# Minibinder edits against endoribonuclease YbeY

The target was endoribonuclease YbeY from Planctomycetota.

Target sequence: MAPVVDVRLDAPVKRLEAERAWVQEHLAACLVHVAGRVARVTVEIIDDHRMSALHERFSNVPGTTDVLTFPASGPGEPVEVDIAVCVDEAARQSRARAHELRHELLLYALHGVLHCTGFDDRTPDDHARMHAEEDRILQAIGLGAVYAREERS

Starting minibinder: MLSELDRRILRRLLERIKKDKGIDAEELLKFLEENKKSEKQIEIPLRDNGGVIYAKKTAKQFLELIEEAE

All structures and effects on binding are computed estimates, and none was measured.

## The first helix and the two strands

Trial 1. Carrying L5F and I9L, the binder was predicted to interact more weakly than the parent sequence (the best design so far, here the starting one). Binder L5 had rested against target E44, R50 and L54, and binder I9 against target L54, F58 and F70. The variant could not be placed reliably, so poor fit of the larger ring or the differently branched leucine was only a possibility.

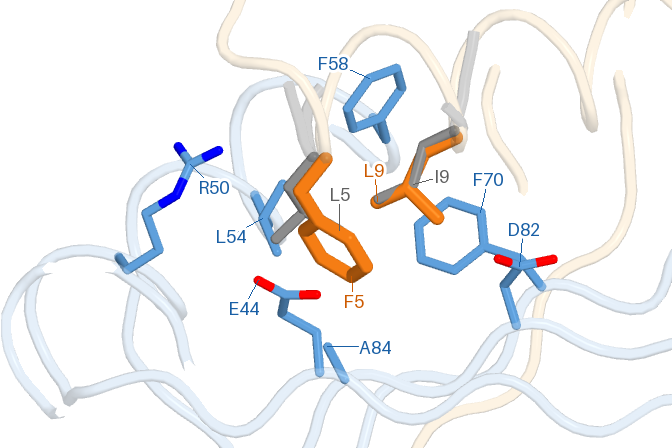
L5F and I9L near target E44, L54, F58 and F70, with old side chains gray, new ones orange and target residues blue. In every panel, a dashed line is a polar contact in that particular model; the text goes by what most predictions agree on, which may be fewer bonds.

Trial 2. L46F, D48L and I53S were likely detrimental to binding. Binder L46 had touched target F58 and F70, and binder I53 target S59. Leucine could not reproduce the side-chain hydrogen bond from binder D48 to target H55, but without a trustworthy pose no single edit could be blamed.

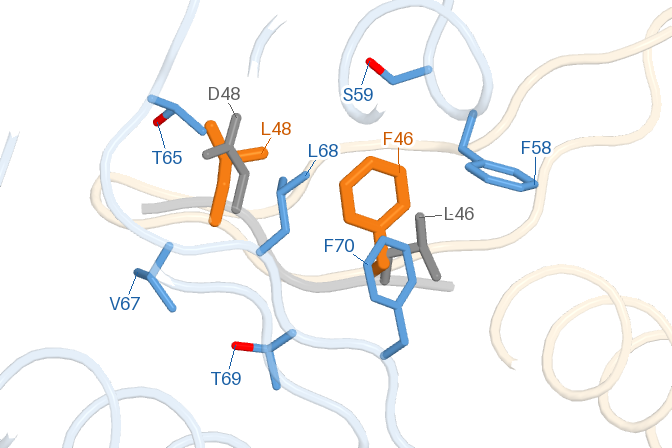
L46F and D48L near target F58, S59, L68 and F70.

Trial 3. N49G, I53V and A55P made the binder stick more tightly in the prediction, and were carried forward. The pose shifted, and binder positions 49 and 53 lost their contacts with target D66 and S59. Binder P55 settled against target F58 and S59, which alanine had only grazed, while binder R16 gained a salt bridge to target E77. The benefit may have come from this overall reseating.

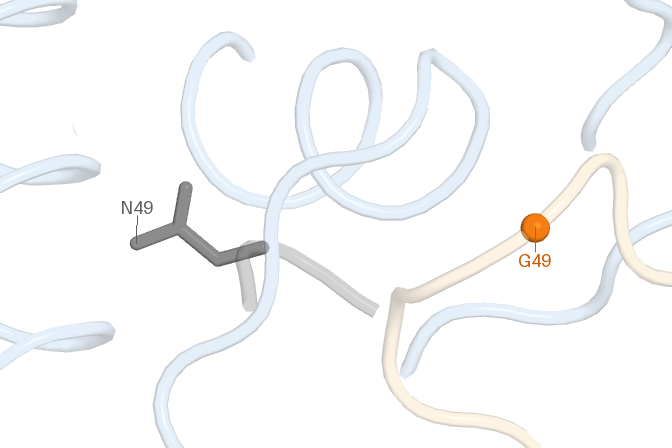
N49G, with the old binder laid onto the new pose and no target residue close enough to draw.

Trial 4. For the D6E, R8H and P55V variant, expected binding was about on par with the parent sequence, which was retained. Binder E6 kept the salt bridge to target R57. Binder H8 removed a like-charge clash with target R8, but traded salt bridges to target E44 and D82 for a hydrogen bond to D82. In a shifted pose, binder V55 touched only target F58, and binder R47 paired backbones with target T69. Gains and losses apparently balanced.

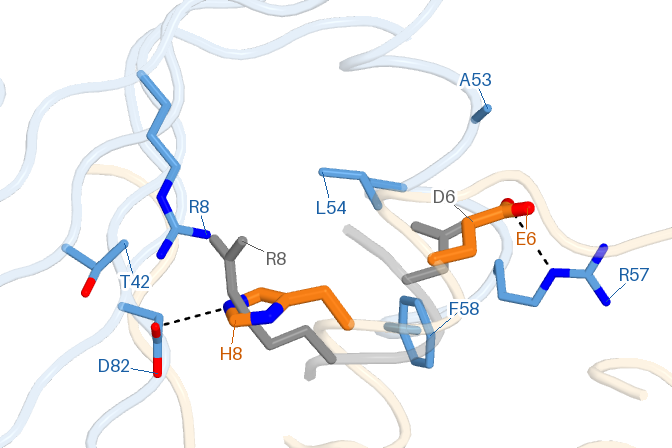
D6E and R8H near target R8, R57, F58 and D82.

Trial 5. Together, I9V, R12K and L46M greatly weakened predicted binding, leaving no dependable pose. Binder I9 had met target F58 and F70, binder R12 had formed a salt bridge to target D82, and binder L46 had lain against target P71 and A72. Valine offered the aromatic rings less surface and lysine offered fewer hydrogen bond donors, but the cause remained unresolved.

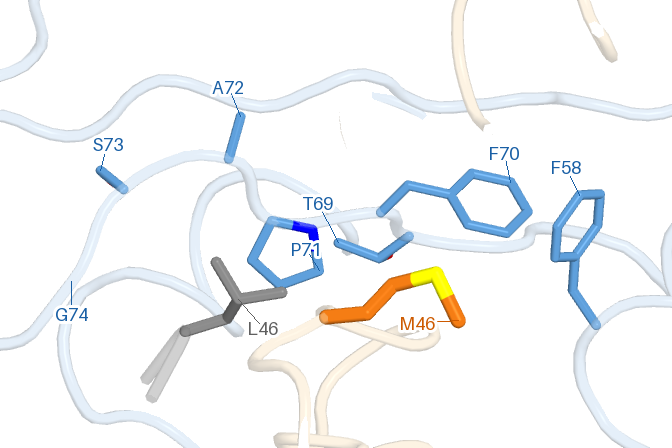
L46M near target F70, P71 and A72, with the variant laid onto the earlier pose.

Trial 6. Under D6E and R8H, modelled binding was worse. Binder E6 again paired with target R57, now also touching target L54, and binder H8 again exchanged its salt bridges for a hydrogen bond to target D82. This variant differed from that of trial 4 only in keeping binder P55, suggesting that valine there had offset the cost of the pair.

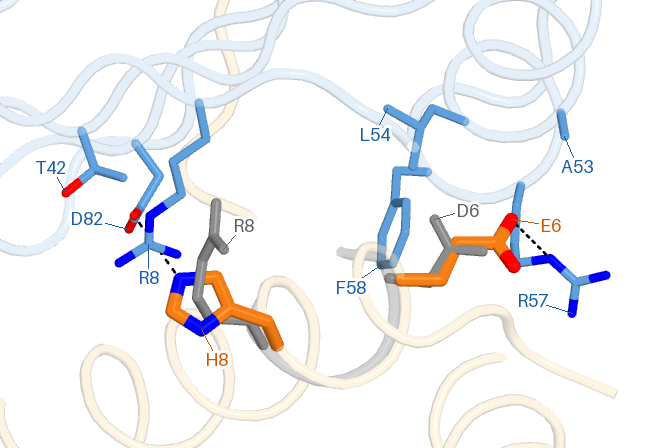
D6E and R8H near target R8, L54, R57 and D82.

## The hairpin and the surface around target H115

Trial 7. With D48Y, G50A and V52I, the computed interaction was far weaker than that of the parent sequence. Binder D48 had made no lasting contact, while binder G50 skimmed target H115 and binder V52 rested on it. Every edit added bulk in or near the turn between the strands and may have crowded it, although no reliable pose was available to show this.

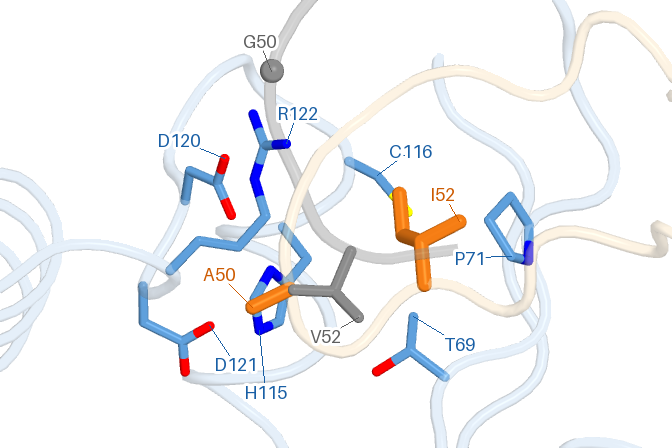
V52I and G50A near target H115, D120 and D121, with the variant laid onto the earlier pose.

Trial 8. L46N, Y54W and E68D were likely unfavorable for binding. Polar N46 lost the binder leucine's contacts with target P71 and A72, and binder W54 kept target P71 but lost F70. The shorter binder D68 no longer formed a salt bridge with target R57. Any of these losses could have contributed.

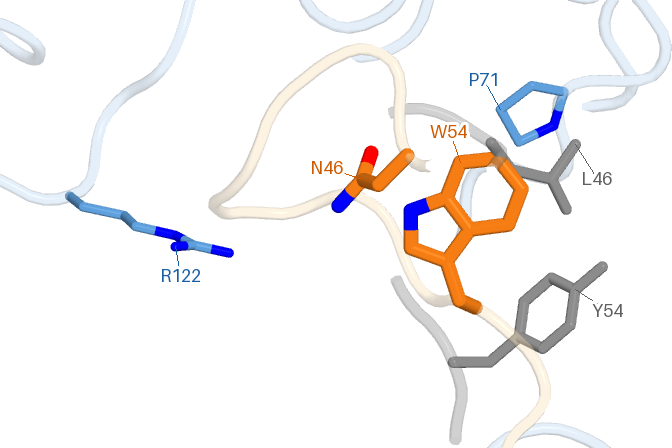
L46N and Y54W near target P71 and R122, with the old binder laid onto the new pose.

Trial 9. D6E, R47Y and P55V were predicted to tighten the binder's hold, and all entered the parent sequence. Binder R47 had only brushed the target's S73–P75 loop. In the shifted pose, Y47 paired backbones with target T69, lay against T69, P71 and H115, and hydrogen-bonded to the H115 backbone. Binder E6 and V55 kept target R57 and F58, respectively. Tyrosine's broad ring and hydroxyl plausibly suited this site, though the edit was never tested alone.

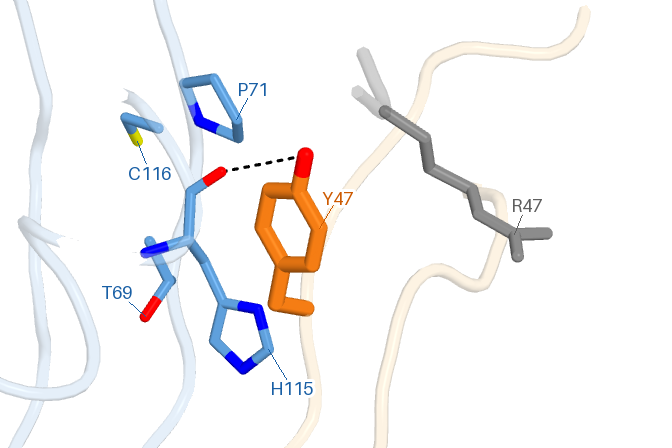
R47Y near target T69, P71 and H115, with the old binder laid onto the new pose.

## The helix face and the strands beside it

Trial 10. For the L5V, R8H and E15K variant, binding was expected to be stronger, and the edits were kept. Binder V5 retained target E44 and L54 and added D10. Binder H8 gave up the salt bridge to target E44, escaped repulsion from target R8 and hydrogen-bonded to target D82. Binder position 15 had no persistent contact before or after. Since R8H had also appeared in a weaker variant, any benefit from it probably depended on context.

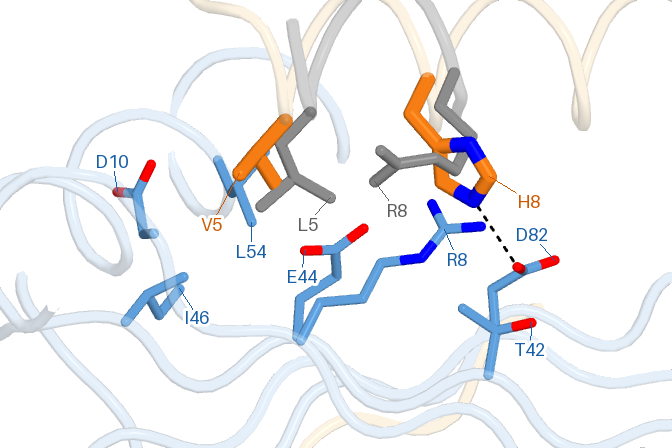
L5V and R8H near target R8, D10, E44, L54 and D82.

Trial 11. L46M and V52P strengthened predicted binding and were carried forward. Flexible binder M46 kept target F70 and also reached S59. Binder P52 met target R122, where valine had lacked a stable partner, and may have stiffened the hairpin. Binder D48 switched a hydrogen bond from target T65 to S59. Methionine at binder position 46, part of the unfavorable set in trial 5, was thus acceptable in this setting.

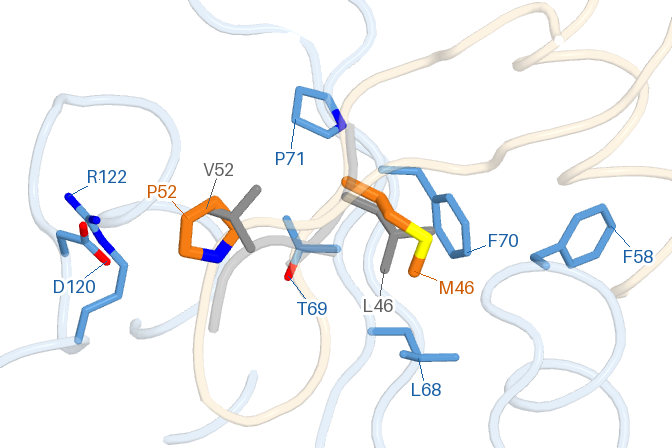
L46M and V52P near target F58, F70 and R122.

## The periphery and the binder's N-terminal end

Trial 12. Under E33K and Q41L, computed binding was worse, and the parent sequence stood. Neither binder position held a contact with the target before or after. Binder K15 even gained a salt bridge to target E80, so the contacts did not explain the decline.

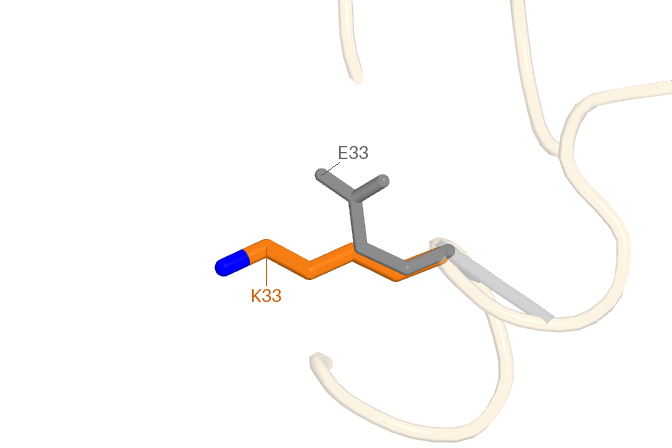
E33K, with no target residue close enough to draw.

Trial 13. Carrying L2F, S3G and E6R, the binder was predicted to interact far more weakly and had no credible pose. Binder L2 had touched target R57, and binder S3 target R50. E6R put a positive charge where the binder had formed a salt bridge with target R57, making repulsion a plausible but unisolated cause.

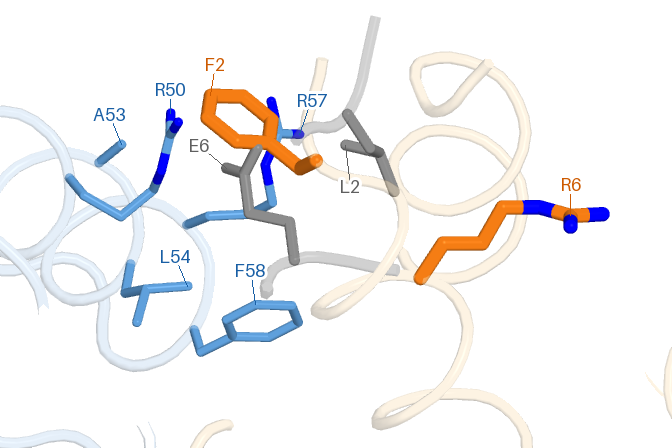
E6R and L2F near target R50, L54 and R57, with the variant laid onto the earlier pose.

Trial 14. V5T and K19R were likely harmful to binding. Binder T5 hydrogen-bonded to target E44 and still touched L54, but lost valine's contacts with target D10 and I46. Binder R19 preserved the salt bridge to target E77 and added a hydrogen bond to the target A72 backbone. The new polar bonds perhaps failed to compensate for placing a hydroxyl at a partly hydrophobic site.

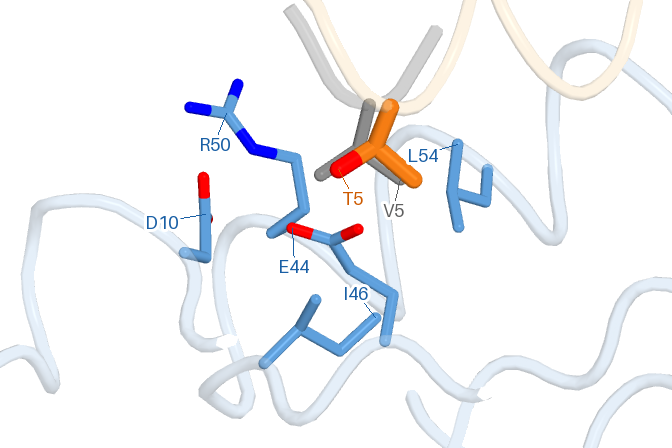
V5T near target D10, E44, I46 and L54.

## The central helix and its flanking contacts

Trial 15. R12A, L13V and G51K left the binder sticking about as before in the prediction, and were not adopted. Binder A12 lost the salt bridge to target D82 but also the repulsion from target R40, changes that may have cancelled. Binder V13 kept target F58 and added F70. Binder K51 found no lasting partner where glycine had grazed target H115 and D121.

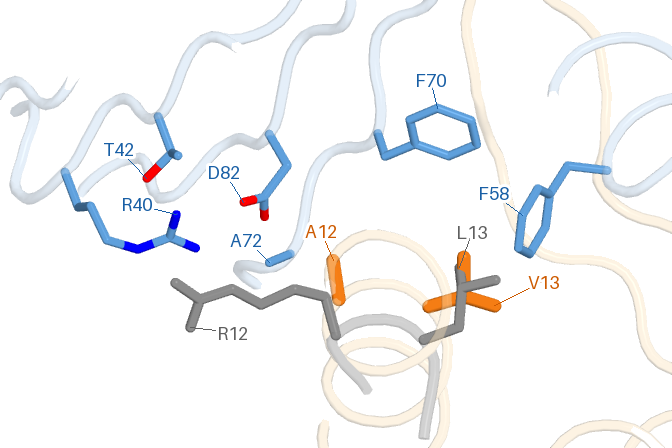
R12A and L13V near target R40, F58, F70 and D82.

Trial 16. For the V5I, G50N and L65Q variant, expected binding was weaker than that of the parent sequence. The larger binder I5 kept target E44 and L54 and gained R50, but lost D10 and I46, perhaps fitting less well than valine. Binder N50 made no stable contact, binder Q65 remained against target R57, and binder D48 lost its contacts with target S59 and L68.

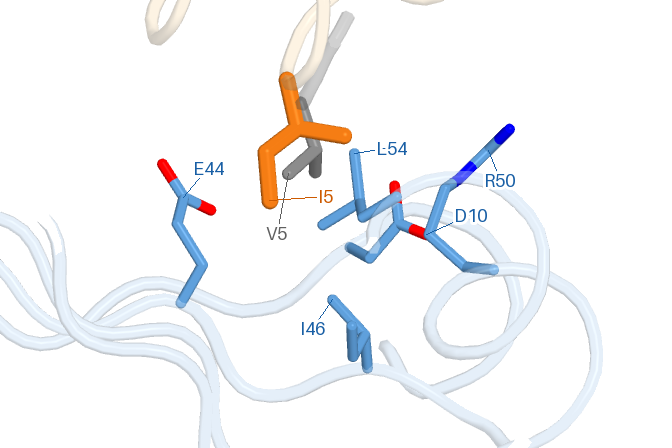
V5I near target D10, E44, I46, R50 and L54.

## The interface as a whole

The best design was that of trial 11, which had a confidently modelled interface and was predicted to bind far better than the starting minibinder.

Its sequence was: MLSEVERHILRRLLKRIKKDKGIDAEELLKFLEENKKSEKQIEIPMYDGGGPVYVKKTAKQFLELIEEAE

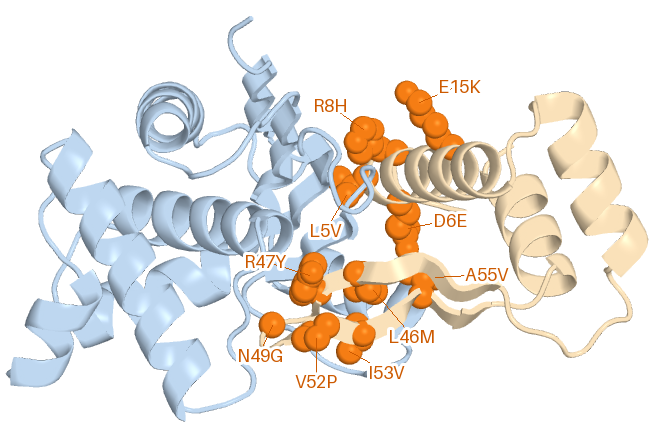
The final complex, with the target pale blue, the binder pale orange and side chains that differ from the start as orange spheres.

Because edits came in groups, preferences at single positions remained inferences. The predictions favored hydrophobic side chains around target F58 and F70, supplied by binder I9, L13, M46 and V55, and a compact valine at binder position 5 between target I46 and L54. On the hairpin, they favored tyrosine at binder position 47 against target T69, P71 and H115, a hydrogen-bonding aspartate at 48 facing target H55 and S59, glycines at 49 and 50, and proline at 52 beside target R122.

Among polar contacts, the favored design placed glutamates at binder positions 6 and 68 against target R57, binder H8 against target D82, and binder K19 against target E77. Binder R12 appeared replaceable. The predictions disfavored variants with a positive charge facing target R57, added bulk around the hairpin turn, a larger or polar residue at binder position 5, asparagine at 46 or a shorter acid at 68.